Student: The target is a GGDEF domain-containing protein from Bacillus, and the binder is an 89-residue minibinder built from helices. Which surface of the target does the binder cover?
Target sequence: MWNAHISNAKEKNEKLSLLLIDIDYFKTINDTYGHSNGDAILKELGTILKKSARSEDIVSRNGGEEFSVILPNCSHSQAAEIAERVRKEVETHTFFISHSKKIHITVSIGVAAFPEVIHSTEELIEKADQCLYRAKHLGRNRVCTSV
Starting binder sequence: MDEERRKEAVKFNFSDFLSIFQKLSSLRDSREFREIAKEFRRQAEIFRKEARNARDPRELKKVARKFLILALELALLFQKAKREEKKKQ

Modelled complex:
């Protein structure tokens, strides 16, 4: 029953997008400010993402410094716009850590959309990973998409 | 991996999955959605147990990837269900 429902839902009328979001230079942040302050930054980023999300969107943490945002009923172009808004929001946000210190961070974001060029949820995740990798290697603090 | 960080990551992910389940509960009287909800809970508990037992960041990332797959599939089912309800109106 579950697999049959998944197969039906993967027909071309369903739009679903995925953002994979990674904090730029998070190891350096931890090395500079300590892991407890790195954890504070992760919590504050999670709050920003949830505040930016629609009620149907799903924000989750994938371990370490990576987050995911599932965007139901979002086309590739809508997802790219949302990702750029998130990137900008993080870039301009002042993060507060211990001892009243203020820091600024950036994120790199990979975007993939189903079903435009993608036929499985595993492929969607793989494409978003590839885009995130590309965003990091092109200079970080940017959005890269599957096209 | 710090035990406190592992516990926090598991708590954060599980909260998000509960939010998905709450969205589906608006359709809870359907036998179809009751079966979907039961399977979701079974899989989520399996993954939660795996996350607790993860020994390093690589293992935790593998479990997080399983949660992400499940969440994506549930999102597809949820949006299809909403679309089918609109067609009937």
């Amino acid at each position: 029953m579950w697999n049959a429902h998944i197969s039906n839902a993967k027909e071309k009328n369903e739009k679903l997008s995925l953002l994979l979001i990674d904090i730029d230079y998070f190891k350096t942040i931890n090395d500079t400010y300590g892991h407890s302050n790195g954890d504070a930054i992760l919590k504050e980023l999670g709050t920003i993402l949830k505040k930016s999300a629609r009620s149907e969107d799903i924000v989750s943490r994938n371990g370490g410094e990576e987050f995911s945002v599932i965007l139901p009923n979002c086309s590739h172009s809508q997802a790219a716009e949302i990702a750029e808004r998130v990137r900008k929001e993080v870039e301009t946000h002042t993060f507060f850590i211990s001892h009243s210190k203020k820091i600024h961070i950036t994120v790199s974001i990979g975007v993939a959309a189903f079903p435009e060029v993608i036929h499985s949820t595993e492929e969607l995740i793989e494409k978003a990973d590839q885009c995130l990798y590309r965003a990091k290697h092109l200079g970080r603090n940017r959005v890269c998409t599957s096209v | 991996m710090d035990e406190e960080r592992r516990k926090e990551a598991v708590k954060f992910n599980f909260s998000d999955f509960l939010s998905i389940f709450q969205k589906l509960s608006s359709l809870r009287d359907s036998r179809e959605f009751r079966e979907i909800a039961k399977e979701f809970r079974r899989q989520a508990e399996i993954f939660r147990k795996e996350a607790r037992n993860a020994r390093d960041p690589r293992e935790l990332k593998k479990v997080a990837r399983k949660f992400l797959i499940l969440a994506l599939e549930l999102a597809l089912l949820f949006q299809k269900a909403k679309r089918e309800e609109k067609k009937k109106q």

Tutor: It covers a greasy patch edged with charge. The target's L16, L18, I70, L124 and I125 form the patch, and the binder's helix 3 lays L68, L72 and L76 over it. Around the rim, the target's E14, E66 and D129 face the binder's R83, K61 and R65. Helix 1 runs along the target's K50 and the stretch from I58 to R61, while helix 2 touches only the target's first few residues. Every verdict on binding below is computed, as are the structures: it reflects how a structure prediction model scored the interface, and nothing here has been measured.

Student: Start with helix 3 and helix 2. What does L72Y, made together with E39D, do to affinity for the target?

Tutor: It is predicted to reduce it, by a large margin, so the starting design stays the current lead. The binder's L72 sits in the middle of the greasy patch, against the target's L16, I70, T121, L124 and I125. Y72 keeps most of those neighbours but loses I125. On helix 2, E39 rests on the target's W2, and D39 loses that contact. A likely reason is that tyrosine is bulkier and more polar than this pocket suits, though the shared loss can't be pinned on either mutation.

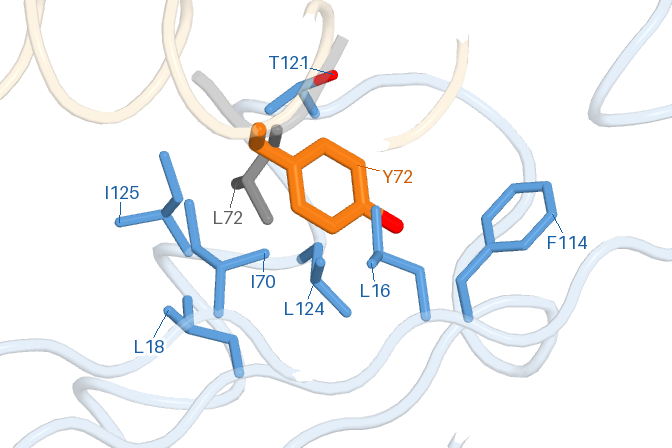
Close-up of L72Y, with the old side chain in gray, the new one in orange and the target's L16, L18, I70, F114, T121, L124 and I125 in blue. Throughout, dashed lines are the polar contacts of just the one model drawn; only those that persist from model to model count as bonds in the text.

Student: Would a variant with L72R and K23H bind the target less well than the current lead?

Tutor: Yes, much less well by prediction, and the lead is unchanged. The lead's K23, on helix 1, hydrogen-bonds to the backbone of the target's S55 and E56, and L72 fills the greasy patch. The model can't place the variant reliably, so there are no new contacts to read. The probable problem at 72 is a positive charge facing oily side chains, but K23H may contribute too.

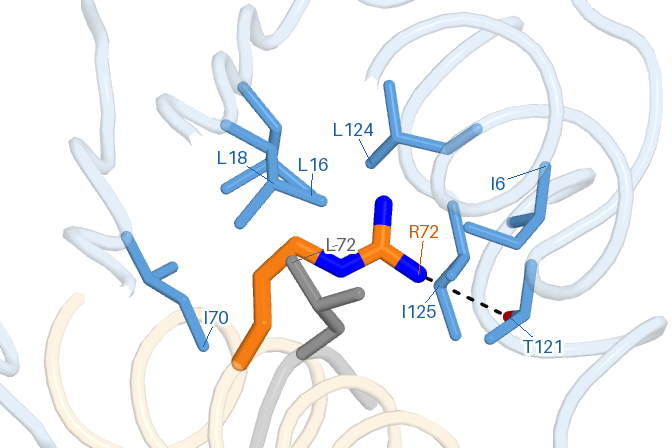
Close-up of L72R, with the target's I6, L16, L18, I70, T121, L124 and I125.

Student: Does the trio L72I, E73D and L76F, all on helix 3, cost us anything in binding to the target?

Tutor: No real cost: predicted binding holds about level, and the lead stays as it was. I72 keeps all of L72's neighbours and adds the target's L18. D73 still hydrogen-bonds to the target's T121 and gains a salt bridge with its K10. F76 keeps L76's contacts with the target's K10, L16 and F114, and reaches A9 and E14 as well. The likely reason for the tie is that each swap preserves the character of the side chain: greasy for greasy, acid for acid.

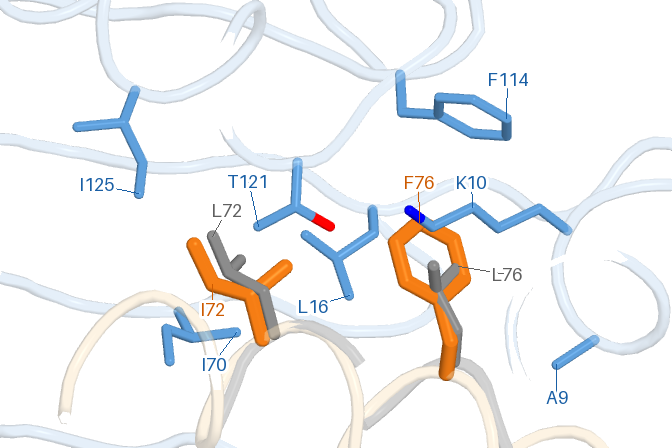
Close-up of L72I and L76F, with the target's A9, K10, L16, I70, F114, T121 and I125.

Student: Now F12I on helix 1 with K61L and L68I on helix 3. Does that variant retain, exceed or fall short of the current lead's binding?

Tutor: It falls far short in the predictions, so it isn't carried forward. F12 spans the target's K50, V59, S60, R61 and F67, whereas I12 touches only R61. K61 forms a salt bridge with the target's E66, which an uncharged leucine can't make. I68 stays on the patch but gives up I70. Lost aromatic surface and a lost charge pair are both plausible causes, and this round can't separate them.

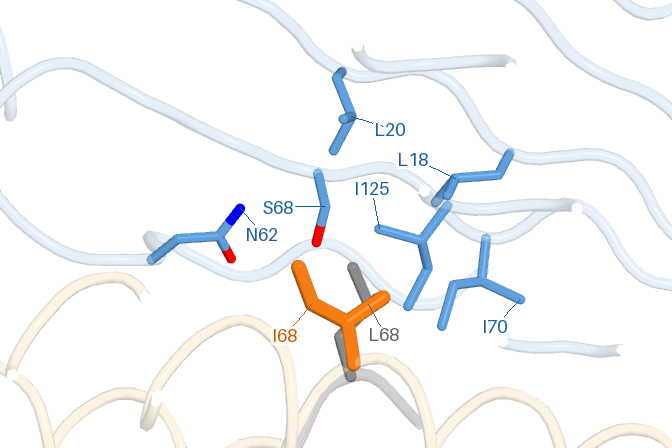
Close-up of L68I, with the target's L18, L20, N62, S68, I70 and I125.

Student: Suppose someone swapped in D16Q on helix 1, E32R on helix 2 and L77K on helix 3. Would that be an upgrade for binding?

Tutor: No, more of a wash: the prediction is about level, and the lead stands. D16 has a salt bridge with the target's K50 and a hydrogen bond to the backbone of S60; Q16 only rests against V59. E32 gives up its hydrogen bond to the target's H5, and L77 gives up W2, H5 and I6. The contacts don't explain why so many losses cost so little. Perhaps these edge contacts add little to the prediction.

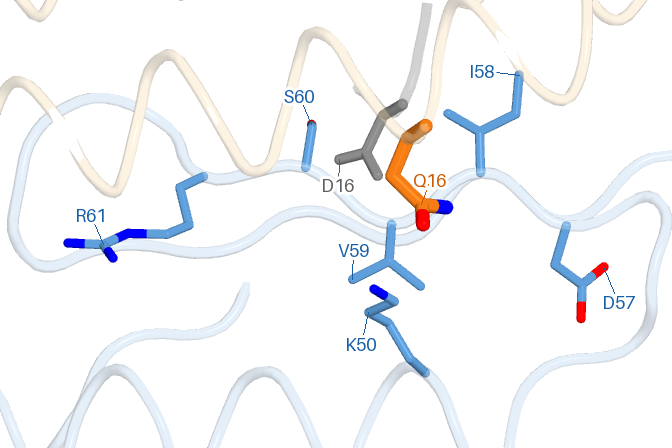
Close-up of D16Q, with the target's K50, D57, I58, V59, S60 and R61.

Student: What do R5M on helix 1, I36L on helix 2 and E73V on helix 3 do to affinity together?

Tutor: They are predicted to reduce it, plainly though not drastically, so the lead remains. R5 has a salt bridge with the target's D39, and M5 finds no lasting partner. L36 keeps the target's H5 but loses W2. E73 hydrogen-bonds to the target's T121; V73 turns to W2 and H5 instead. Valine can't replace that hydrogen bond, which may be part of the loss, but the three mutations are not separated here.

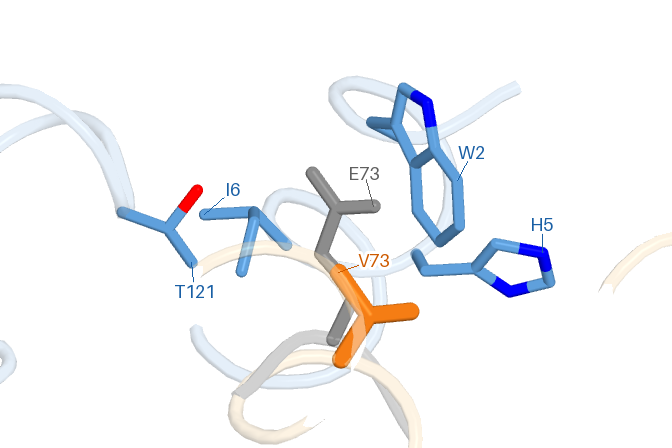
Close-up of E73V, with the target's W2, H5, I6 and T121.

Student: Would a variant with L72E, D16L and E32L bind less well than the current lead?

Tutor: Yes, far less well by prediction, and it is dropped. The lead has L72 in the greasy patch, D16 paired with the target's K50, and E32 bonded to its H5. The variant's placement is too uncertain to show what replaces them. A negative charge at 72 probably suits those oily neighbours as poorly as a positive one, although D16L also removes a charge pair.

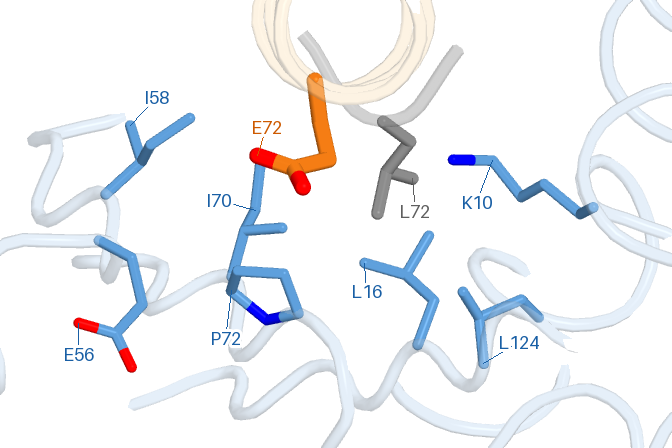
Close-up of L72E, with the target's K10, L16, E56, I58, I70, P72 and L124.

Student: Does pairing R65N with K80Y, both on helix 3, cost us anything in binding?

Tutor: Yes, some predicted binding is lost, and the lead is kept. R65 has a salt bridge with the target's D129 and lies against I125. N65 has no charge to offer and only grazes I125. Y80 keeps K80's contact with the target's A9 and adds N8. The lost charge pair is the likelier reason, since position 80 gains contact, but the mutations came together.

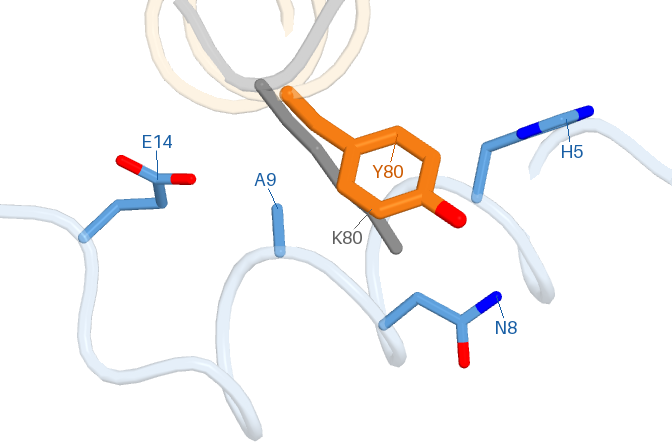
Close-up of K80Y, with the target's H5, N8, A9 and E14.

Student: How about E73L and A75Q on helix 3: does the variant retain, exceed or fall short of the current lead's binding?

Tutor: It falls far short, according to the predictions, so nothing changes in the lead. E73 bonds to the target's T121, and the small A75 lightly brushes L16, I58 and I70. No dependable placement exists for the variant, so its contacts stay unknown. Leucine loses the polar group at 73, and glutamine puts a larger, polar side chain beside greasy residues; either could be at fault.

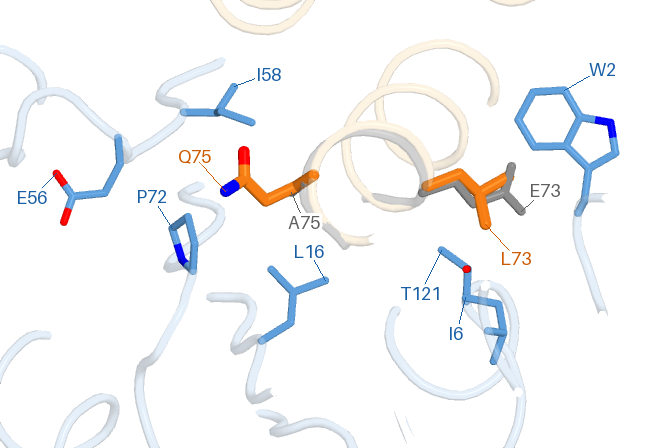
Close-up of E73L and A75Q, with the target's W2, I6, L16, E56, I58, P72 and T121.

Student: Suppose someone swapped in F12I and E8Q on helix 1, plus L68F on helix 3. An upgrade?

Tutor: No, a large predicted downgrade, and the lead holds its place. F12 covers the target's K50 and V59 to R61, L68 lies on L18, I70 and I125, and E8 scarcely meets R61. The variant has no trustworthy pose. Losing the aromatic ring at 12 fits the result, as it did when F12I came with L68I, but position 68 changed both times, so the blame stays shared.

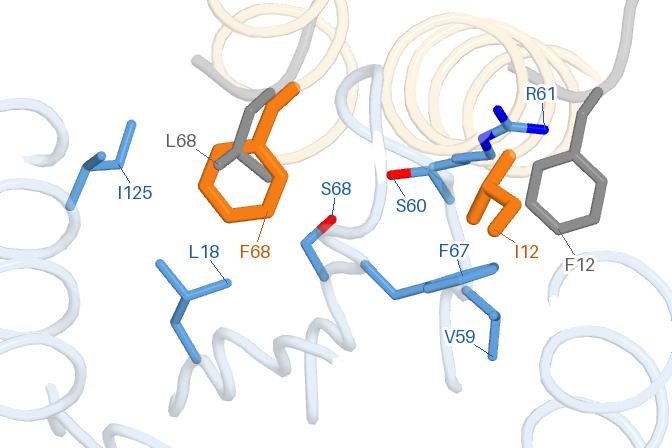
Close-up of L68F and F12I, with the variant laid onto the earlier design's pose and the target's L18, V59, S60, R61, F67, S68 and I125.

Student: What does I20W on helix 1, with E35M and E39Y on helix 2, do to affinity?

Tutor: It leaves it about where it was, by prediction, so the lead isn't replaced. W20 still meets the target's I58, M35 still meets M1, and Y39 still meets W2. With each contact kept, a level result is unsurprising. The larger side chains seem to be tolerated here without adding anything.

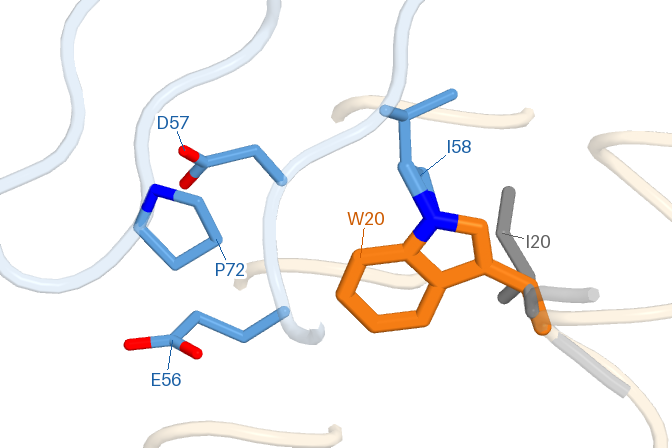
Close-up of I20W, with the target's E56, D57, I58 and P72.

Student: Would a variant with A9V on helix 1 and K61R and L72I on helix 3 bind less well than the current lead?

Tutor: No, it is predicted to bind far better, and it becomes the new current lead with all three mutations. V9 touches the target's R61, where A9 had no steady partner. R61 of the binder keeps the salt bridge with the target's E66, and I72 stays in the patch against I70, T121, L124 and I125. F12 also gains contact with the target's G46. Extra greasy surface at 9 may help, but the gain belongs to the set. L72I was only level in its earlier company.

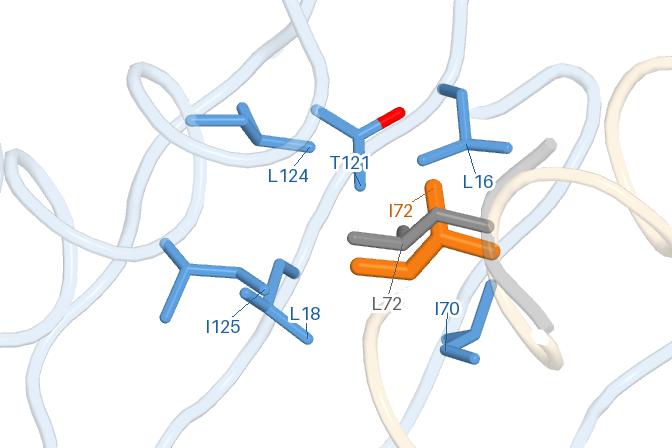
Close-up of L72I, with the target's L16, L18, I70, T121, L124 and I125.

Student: From this new lead, does N13W on helix 1, with A75L and Q79R on helix 3, cost us binding?

Tutor: Yes, a great deal of it is predicted to go, so the new lead stays. W13 keeps the hydrogen bond to the backbone of the target's R61 but trades S60 for N62. L75 presses on the target's I58 and P72. R79 gains a salt bridge with E14 yet loses Q79's bonds to the backbone of K15 and N73. Added bulk at 13 and 75 is a possible cause, and the new charge pair evidently doesn't compensate.

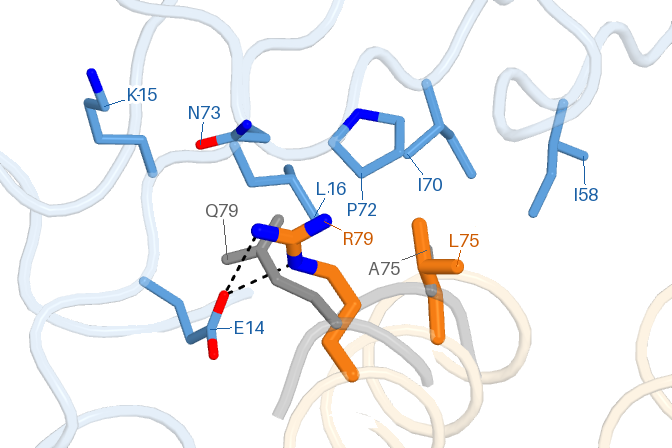
Close-up of Q79R and A75L, with the target's E14, K15, L16, I58, I70, P72 and N73.

Student: Take R65K, Q79M and K87D, all on helix 3. Does the variant retain, exceed or fall short of the current lead's binding?

Tutor: It falls short in the predictions, by a plain margin, and is set aside. R65 has salt bridges with the target's E66 and D129; K65 keeps the positive charge but makes neither. M79 gives up Q79's hydrogen bonds while touching the target's E14, L16, P72 and N73. Position 87 meets nothing before or after. The lost salt bridges are a reasonable suspect, though Q79M could share the blame.

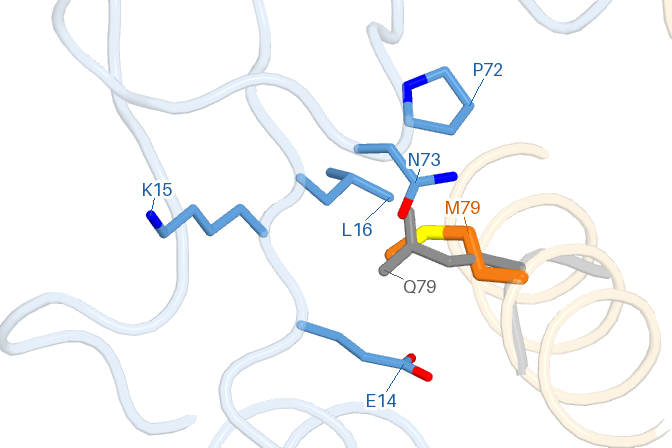
Close-up of Q79M as made alongside R65K and K87D, with the target's E14, K15, L16, P72 and N73.

Student: Suppose someone swapped in Q79M again, this time with R5M on helix 1. Would that be an upgrade?

Tutor: Yes, a predicted upgrade of moderate size, and both mutations join the current lead. M79 makes the same contacts as in the previous round, including the greasy L16 and P72. R5 had a salt bridge with the target's D39 but sat near the like charge of R61; M5 still touches D39 without that repulsion. That relief may help, but the two mutations aren't separated. The result does suggest Q79M wasn't the main trouble last time.

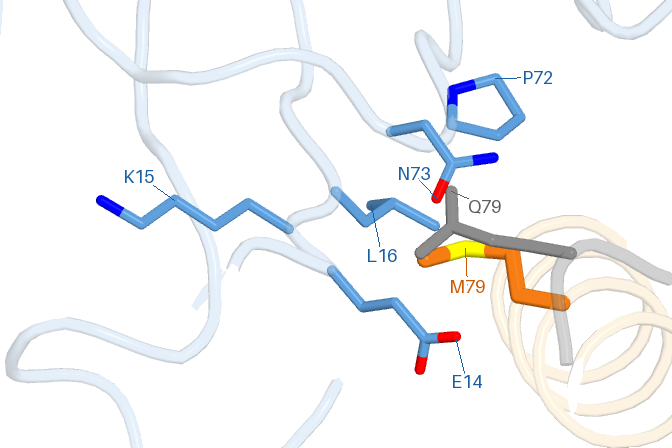
Close-up of Q79M as made alongside R5M, with the target's E14, K15, L16, P72 and N73.

Student: What do N13D and I20P on helix 1, with E85D on helix 3, do to affinity?

Tutor: They are predicted to reduce it severely, so the lead is retained. N13 bonds to the backbone of the target's R61, and D13 makes no steady contact. I20 rests on E56 and I58, and P20 reaches neither. E85 has no target contact in either form. Proline tends to break helices, which probably explains much of the damage, though N13D may add to it.

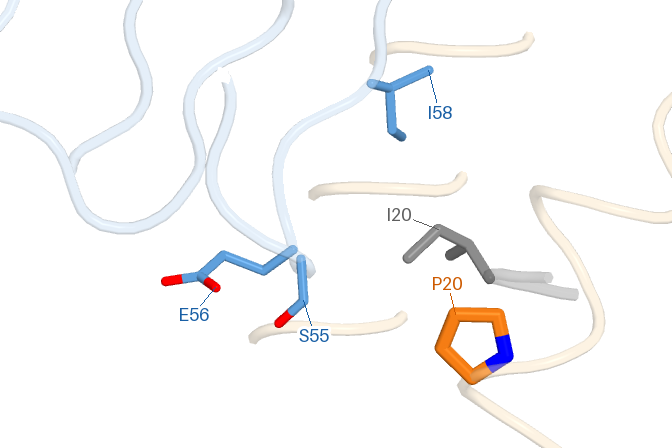
Close-up of I20P, with the target's S55, E56 and I58.

Student: So which design is the overall best?

Tutor: The lead from the round before that one: the start plus R5M, A9V, K61R, L72I and Q79M. It is predicted to bind far better than the starting design, with a confidently modelled interface.
Final binder sequence: MDEEMRKEVVKFNFSDFLSIFQKLSSLRDSREFREIAKEFRRQAEIFRKEARNARDPRELRKVARKFLILAIELALLFMKAKREEKKKQ

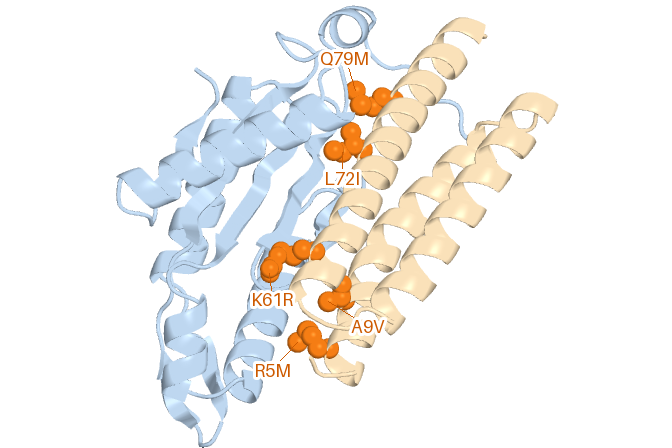
The whole final complex, with the target in pale blue, the binder in pale orange and the side chains that differ from the start as orange spheres.

Student: What, then, does this target want from a binder?

Tutor: The predictions favor a greasy helix 3 over the target's L16, I70, L124 and I125. Position 72 wants leucine or isoleucine; tyrosine, arginine and glutamate all came with large losses. Keep leucine at 68 and phenylalanine at 12, with the caution that they were always changed together. Position 76 accepts leucine or phenylalanine.

Around that core, keep arginine at 65 for the target's E66 and D129, since asparagine and lysine both came with losses. A positive side chain at 61 can also pair with E66. An acid at 73 looks safer than valine or leucine, and a small alanine at 75 safer than glutamine or leucine. On helix 1, asparagine suits 13, and 20 tolerates isoleucine or tryptophan but should avoid proline. Methionine at 79 and 5 and valine at 9 belong to the best design, but their separate contributions remain unknown.